The target was SecB from a Rhodospirillaceae bacterium, a chaperone that holds proteins unfolded for export. The site comprised a strand, a neighbouring helix and the C-terminal end of the chain, and the binder was an antibody Fv. All structures and binding effects reported here came from prediction, not measurement.

Target sequence: MSDTTTDTGADAGESAVPTGPTIGFAQQYVKDFSFESPQSPKIFMSQMAQPDVNVDFNVAAEPVENNIHEVILNIEIKATLNDETMFIAELSYAGLVQVTNAVDDVLKQILMIEAPRHLFPFARAIVAEAIRDGGFPPLLLNPIDFQGYYRQTQQNG

Starting heavy and light chains: VH: EVQLQQSGPELVKPGASVKISCKASGYDFTSYYMNWVKQSHGKSLEWIGDIDPGVIFISYNQKFKARATLTVDKSSSTAYMELRSLTSEDSAVYYCVKAPKRKDRSYESTVWGTGTTVTVSS VL: DIVMTQSPASLAVSLGQRATISCRASKSLLYDGNNYLHWYQQKPGQPPKLLIYLASNLVSGVPVRFSGSGSGTDFTLNIHPVEEEDVATYYCQHDLMSPHTFGSGTKLEIK

Here is the predicted structure of the unmutated complex.
């Protein structure tokens, strides 16, 4: 249990009651997804070399209702070979996250770090399957440093 | 130096919407929260919500969530607050407030906008 | 929501005397060594001005006759000695969690 506590404990008779935030992941879903393979079929008729792969991402969190936020993990993968686009995959993968008993800083960290970290394995699998189904070797994304990303966006304030 | 210049007064009819602008200057717009606060005539202050212009992260007071929308335009360093379905209870002065993201002496950089008076005719 | 209860609603004080304004939060504002309670001054026709942040830290340029104290749920703003320029309404405010809330204000007048 990694929860920080702000809740009063239940009367279970134990001295260690959870007083930190309660975090629930309710629904996960593809919000938007596209895959493009502009050099097919010609790319399959020649020997494919290693492409240059660029991965971009961002995280958004928007309130939906009481204590529930939609967290969206946006991933764009663009593979190029000799300045030509081999494929582009764009995924917006979202989840509904319920957080209670969290101070502002903790809430934001949960939504911008922990939630996308939870979503990432699923998003990674979706993209890998799409690339494979596009006729290319599957690309399994390396883990994303969501904490480093978050810290970079907050360091001047 | 640091300035938050708000749009001018609004006279609107019940049921209409208003969109208030807050033009920031003199600082890095994406490095601070932008808050919105309502002050009814002779009454206490109510926090509407805040937005982190550096990322897409928005918080609302639940009282306003159904009717308020906070947005930013980073290219013009301008924050917006739209309030819909206005009633006479929405007649107030509305402030934008630059607030720190860090919870230390950065609070000394807090700046309030000039205020925008909204009058909802009954 | 954390309710901020401010007292008194109005206060009349002679020049040179002490004004004491109380603010009570319905839940503790102490988190990770800081009390997320702030004091604002508002003069007529002006936006609020931050005087004290994190319960006891005086904003640069604010006269030292202003001081803040308290922890957890009970906080106090003191003005000593009171001067004519201190006629204003004072608000406490917390920003620990959403929604941020303000006290109802204390109007300070000179006797």

Numbering ran sequentially along each chain, and residues not marked heavy or light are the target's. At the start, heavy CDR-H2 lay along the strand at A61 and against the helix at K108, L111 and M112. Light CDR-L3 met V103 and D104, and heavy CDR-H3 reached the C-terminal end. Each step was compared with the running best, initially this design.

Step 1. Scored heavy I56T with heavy F57A. Verdict: a large predicted loss. In CDR-H2, heavy I56 had made a backbone hydrogen bond with A61, and heavy F57 had rested against A61, K108, L111 and M112. The variant could not be placed reliably. Removing the ring probably emptied a hydrophobic patch, though the two mutations were not separated.

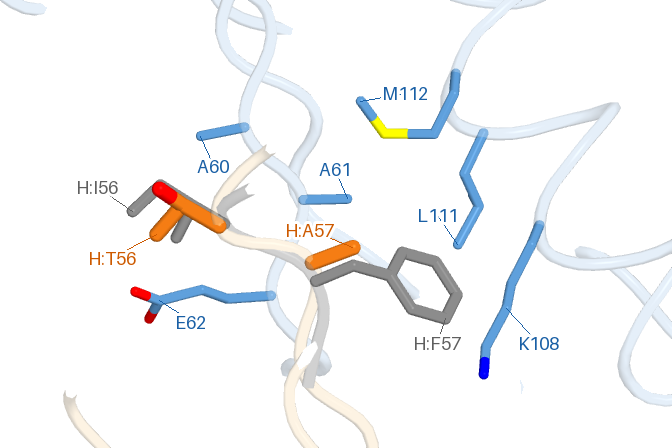
Heavy I56T and F57A near A61, K108, L111 and M112, with old side chains gray, new ones orange and target residues blue. Dashes in these pictures mark polar contacts in a single prediction; some don't hold up in repeat predictions, and the text doesn't count them.

Step 2. Light H100N — call: predicted much worse. Light H100, in CDR-L3, had hydrogen-bonded to D104, and without it no dependable binding mode emerged. Asparagine can also donate a hydrogen bond, so the histidine's reach or shape may have mattered.

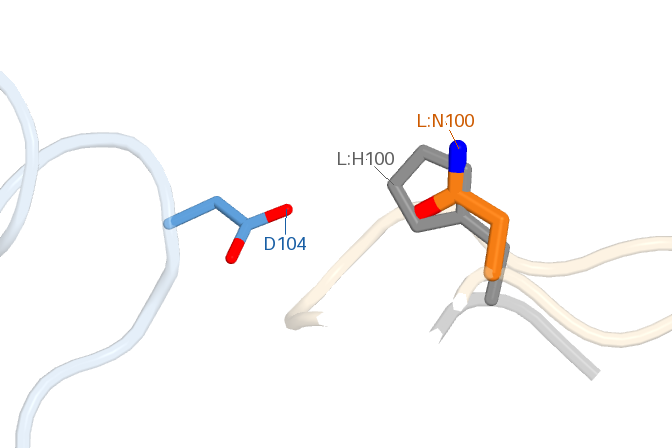
Light H100N beside D104.

Step 3. Predicted affinity after light L96Y: reduced. Tyrosine kept the leucine's packing on V103 and its backbone bond with D104. However, light M97 lost V103 and heavy Q62 lost N66, suggesting that the bulkier ring in CDR-L3 shifted the fit.

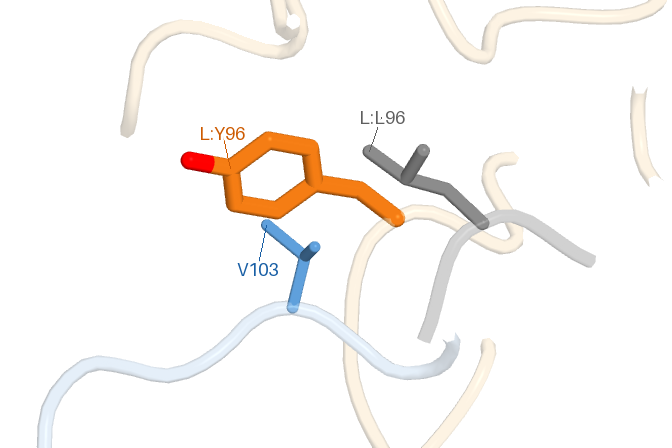
Light L96Y beside V103.

Step 4. Scored light Y31L. Verdict: a predicted loss. Both side chains packed on V103 from CDR-L1, so the contacts did not explain the drop.

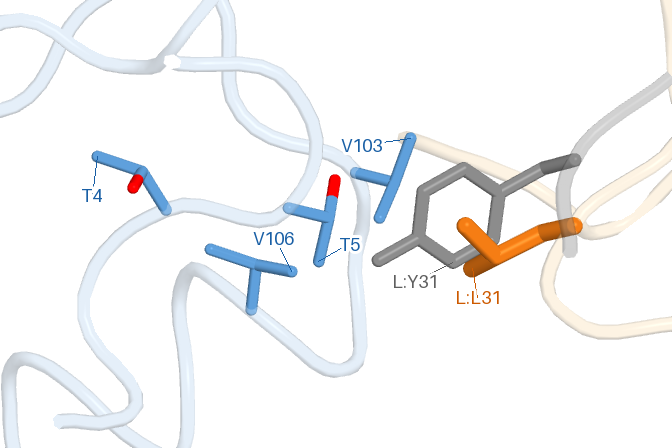
Light Y31L with V103, V106, T4 and T5.

Step 5. Heavy Y32N — call: no real difference predicted. The CDR-H1 tyrosine had only grazed N156, and asparagine brushed N156 and G157. The ring seemed to add little at this edge, and the starting design remained the running best.

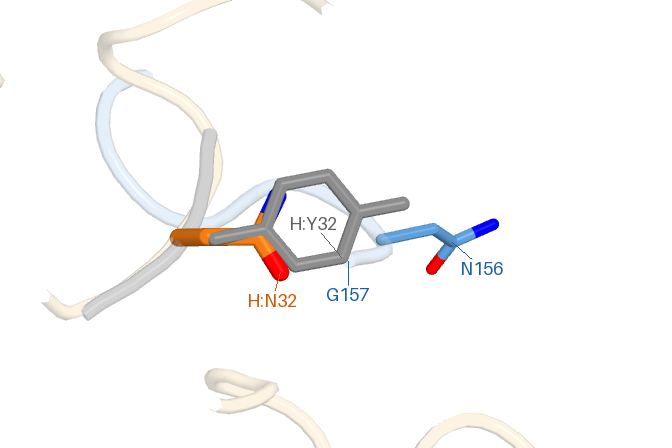
Heavy Y32N near N156 and G157.

Step 6. Predicted affinity after heavy I56K with heavy F57Y: improved. Heavy K56 kept the backbone bond with A61 and added packing on A60, plausibly through the lysine's long hydrocarbon stem. Heavy Y57 preserved the ring's contacts with A61, K108, L111 and M112. Neither mutation could be credited alone, and both entered the running best.

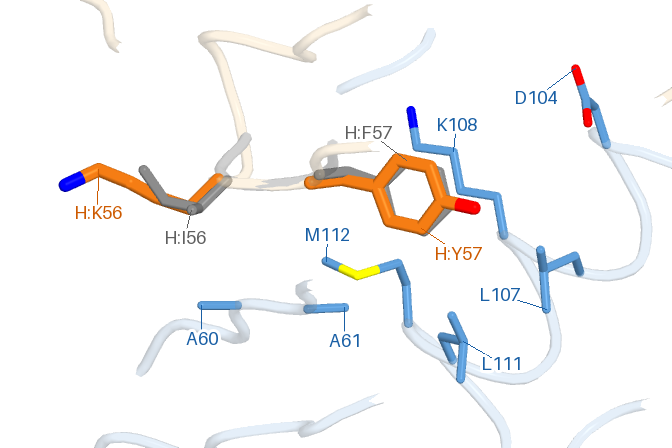
Heavy I56K and F57Y with A60, A61, K108, L111 and M112.

Step 7. Scored heavy Y32L. Verdict: a predicted loss. Leucine gave up the tyrosine's faint touch on N156 and G157. Heavy S31 gained packing on N156 and heavy K101 moved away from the like-charged K108, but the heavy D52 salt bridge to K108 and heavy Y57's contact with L111 disappeared. Since asparagine had been tolerated here, the cost was probably indirect.

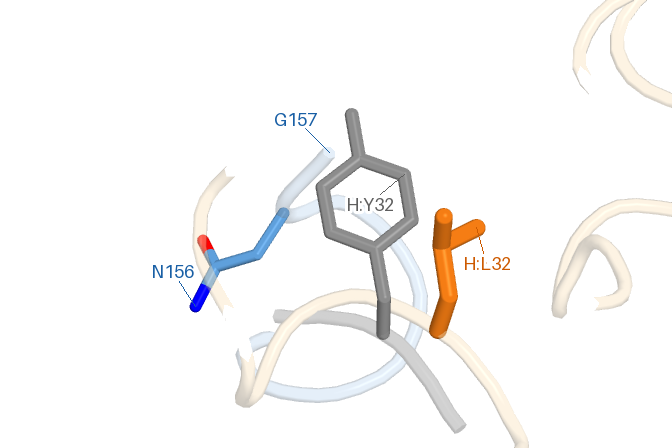
Heavy Y32L near N156 and G157.

Step 8. Heavy Y33W with light S98D — call: predicted much worse. Heavy Y33, in CDR-H1, had packed on and hydrogen-bonded to K108, while light S98 had made a backbone hydrogen bond to D104. The variant found no convincing placement. Tryptophan may have crowded K108, or the new aspartate may have repelled D104.

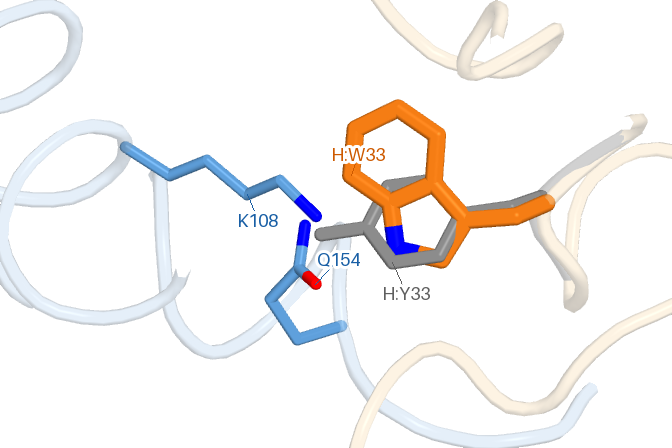
Heavy Y33W near K108 and Q154.

Step 9. Predicted affinity after heavy S31V: reduced. In the running best, this CDR-H1 serine hydrogen-bonded to the Q155 backbone. Valine, lacking a hydroxyl, only skimmed T153, Q155 and N156, and seemed a poor match for this polar stretch.

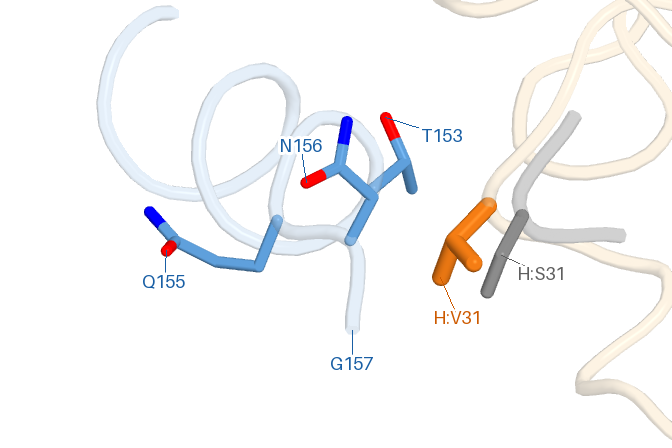
Heavy S31V with T153, Q155 and N156.

Step 10. Scored heavy Y33D, S59N and R102Y together. Verdict: a predicted gain. Heavy D33 replaced the tyrosine's packing and hydrogen bond on K108 with a salt bridge. Heavy N59 brushed P63 and D104, where serine had held no lasting contact. Heavy Y102 grazed Q154 and N156, whereas arginine had packed on N156. Elsewhere in CDR-H3, heavy K103 gained a salt bridge with D104, and heavy K101 no longer sat close to K108. Better charge matching was a plausible cause, but no mutation was isolated. All three were carried forward.

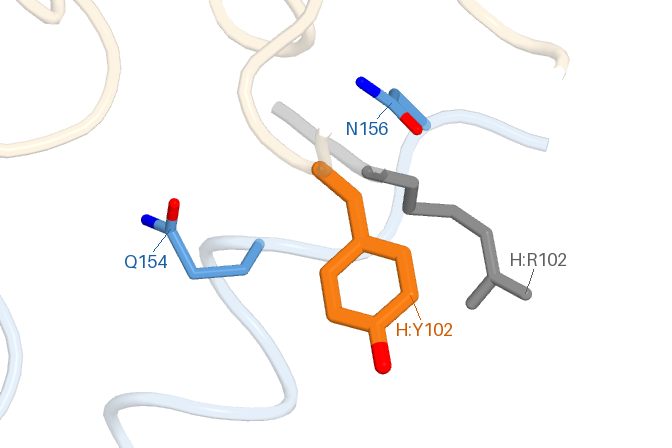
Heavy R102Y near Q154 and N156.

Step 11. Heavy S31A with heavy V55D — call: predicted much worse. Heavy S31 had been lying against N156, and heavy V55 against M112 and T153. The modelled complex became uncertain. Burying a charge against methionine was the likelier problem, although losing the serine hydroxyl could have contributed.

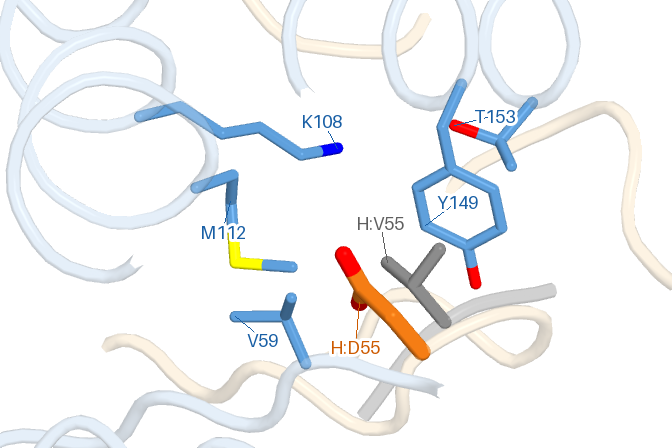
Heavy V55D, laid onto the earlier design's pose, with K108, M112, Y149 and T153.

Step 12. Predicted affinity after heavy D52E with heavy P100T: reduced. Glutamate kept the salt bridge with K108 and the hydrogen bond to Q154, but lost the aspartate's packing on K108. Threonine lost the proline's slight touch on N156, and the bridge from heavy K103 to D104 also went. Either the longer acid in CDR-H2 or a more flexible CDR-H3 may have loosened the fit.

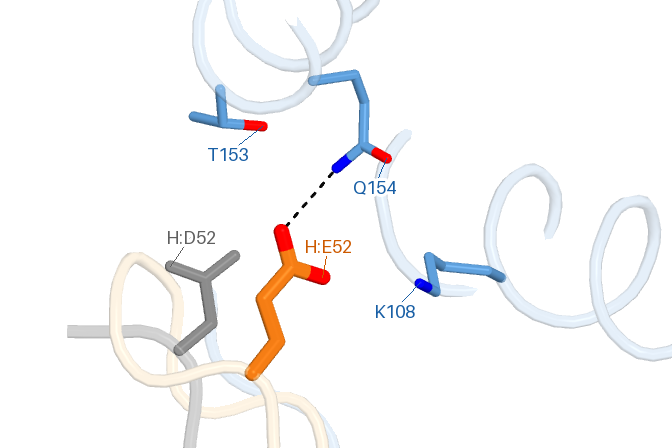
Heavy D52E with K108, T153 and Q154.

Step 13. Scored heavy D33A with heavy Y57G. Verdict: a large predicted loss. The pair removed a salt bridge to K108 and the ring covering A61, K108, L111 and M112, leaving no trustworthy pose. As in step 1, suspicion fell on the missing ring, again without a separate test.

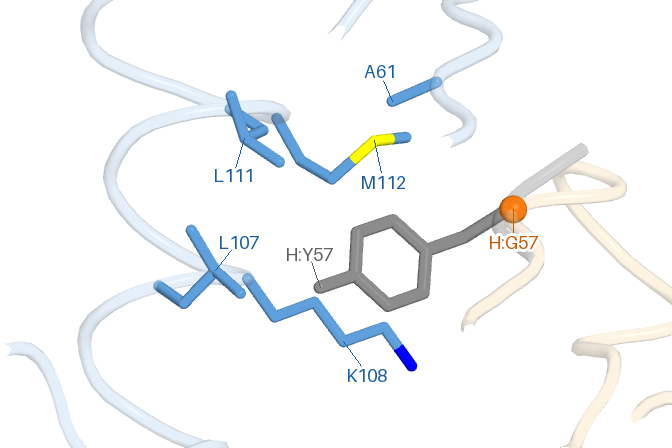
Heavy Y57G, laid onto the earlier design's pose, with A61, K108, L111 and M112.

Step 14. Heavy K103N — call: predicted better. The lysine's salt bridge with D104 gave way to glancing contacts with D105 and Q154, and heavy D33 lost its bridge to K108. In exchange, heavy N59 hydrogen-bonded to D104 and heavy Y102 packed on D104 and D105. The shorter side chain apparently let these residues settle against the helix, outweighing two salt bridges. This became the running best.

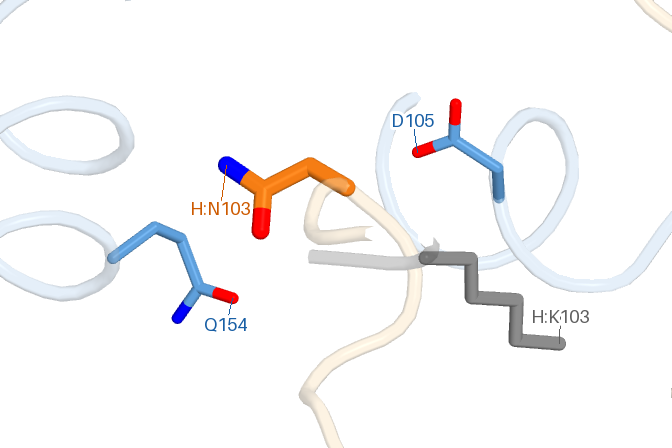
Heavy K103N near D105 and Q154, with the old binder laid onto the new pose.

Step 15. Predicted affinity after light H100Y: greatly reduced. Tyrosine still hydrogen-bonded to D104. Light S98 added a bond to D104, heavy S31 packed on N156, and heavy D50 moved away from the like-charged D104, while light Y31 lost V106. These contacts did not account for so large a drop. Together with step 2, the result suggested a need for histidine's particular size or chemistry.

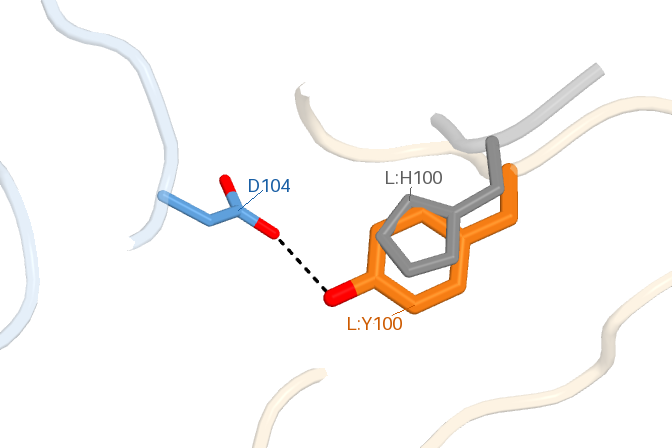
Light H100Y beside D104.

Step 16. Scored heavy K101H with light Y31N. Verdict: predicted roughly neutral. Heavy H101 kept the packing on Q154 but lost the lysine's hydrogen bond to the T153 backbone. Light N31 kept V103 but gave up the tyrosine's packing on D105 and V106 and its hydrogen bond to D105. New packing of heavy S31 and Y32 on N156 may have compensated. Neither mutation was kept.

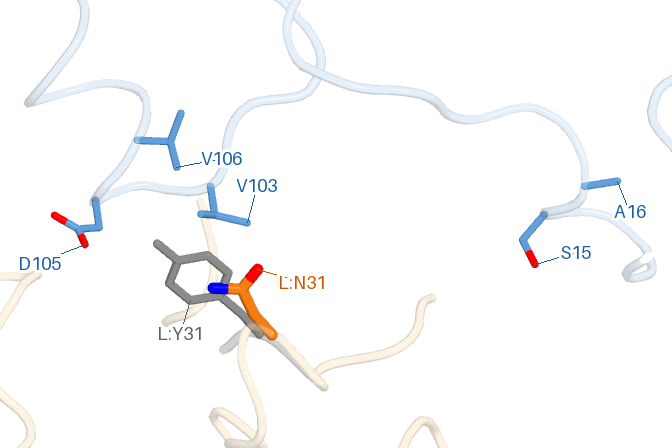
Light Y31N with V103, D105 and V106.

Step 17. Heavy D52S, K56E and Y102R — call: predicted much worse. Heavy D52 had engaged K108 and Q154, heavy K56 had met A60 and A61, and heavy Y102 had covered D104, D105 and K108. No reliable arrangement was found. Removing an acid and adding an arginine near K108 probably spoiled the charge balance, but the three effects could not be separated.

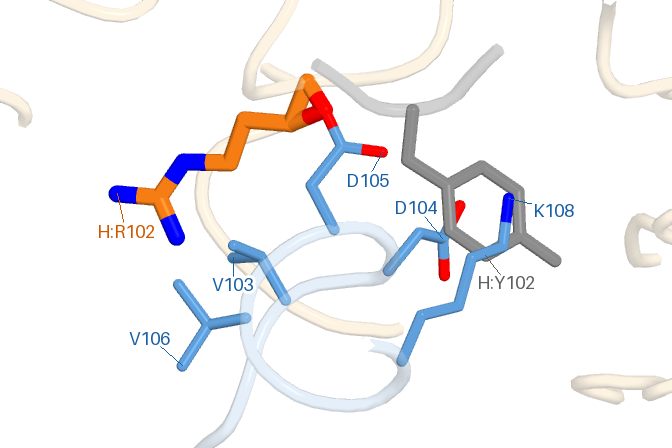
Heavy Y102R with D104, D105 and K108.

The overall best was the design from step 14, carrying heavy Y33D, I56K, F57Y, S59N, R102Y and K103N with an unchanged light chain. It was predicted to bind far better than the start, and its interface was modelled with confidence.

Final heavy and light chains: VH: EVQLQQSGPELVKPGASVKISCKASGYDFTSYDMNWVKQSHGKSLEWIGDIDPGVKYINYNQKFKARATLTVDKSSSTAYMELRSLTSEDSAVYYCVKAPKYNDRSYESTVWGTGTTVTVSS VL: DIVMTQSPASLAVSLGQRATISCRASKSLLYDGNNYLHWYQQKPGQPPKLLIYLASNLVSGVPVRFSGSGSGTDFTLNIHPVEEEDVATYYCQHDLMSPHTFGSGTKLEIK

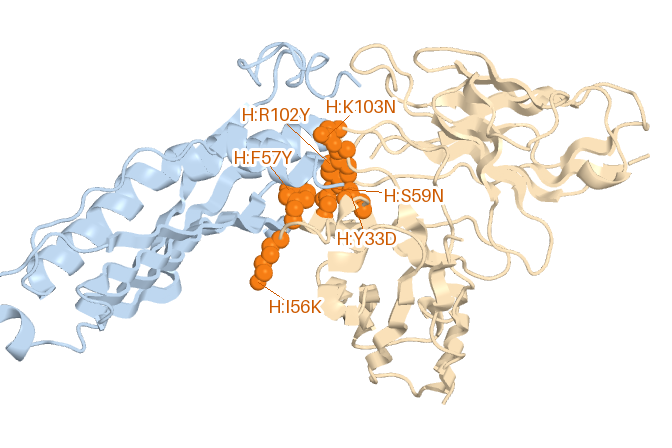
The final complex, with the target pale blue, the binder pale orange and side chains that differ from the start as orange spheres.

Against this target, the predictions favored an aromatic ring at heavy 57 over A61, K108, L111 and M112, a nonpolar heavy V55 against M112, and backbone pairing of heavy 56 and 58 with A61. They favored aspartate at heavy 52 facing K108 and Q154. These preferences came from contacts and combined mutations, as did those for heavy D33, K56, N59 and Y102.

Single mutations gave firmer support to histidine at light 100 beside D104, leucine at light 96 on V103, serine over valine at heavy 31, and asparagine over lysine at heavy 103. Light 31 preferred tyrosine to leucine, though asparagine was tolerated in combination.

The predictions argued against stripping the heavy 57 ring, placing charge against M112, enlarging light 96 and putting leucine at heavy 32. Salt bridges alone were a poor guide, since the modelled fit around D104 and D105 seemed to count for more.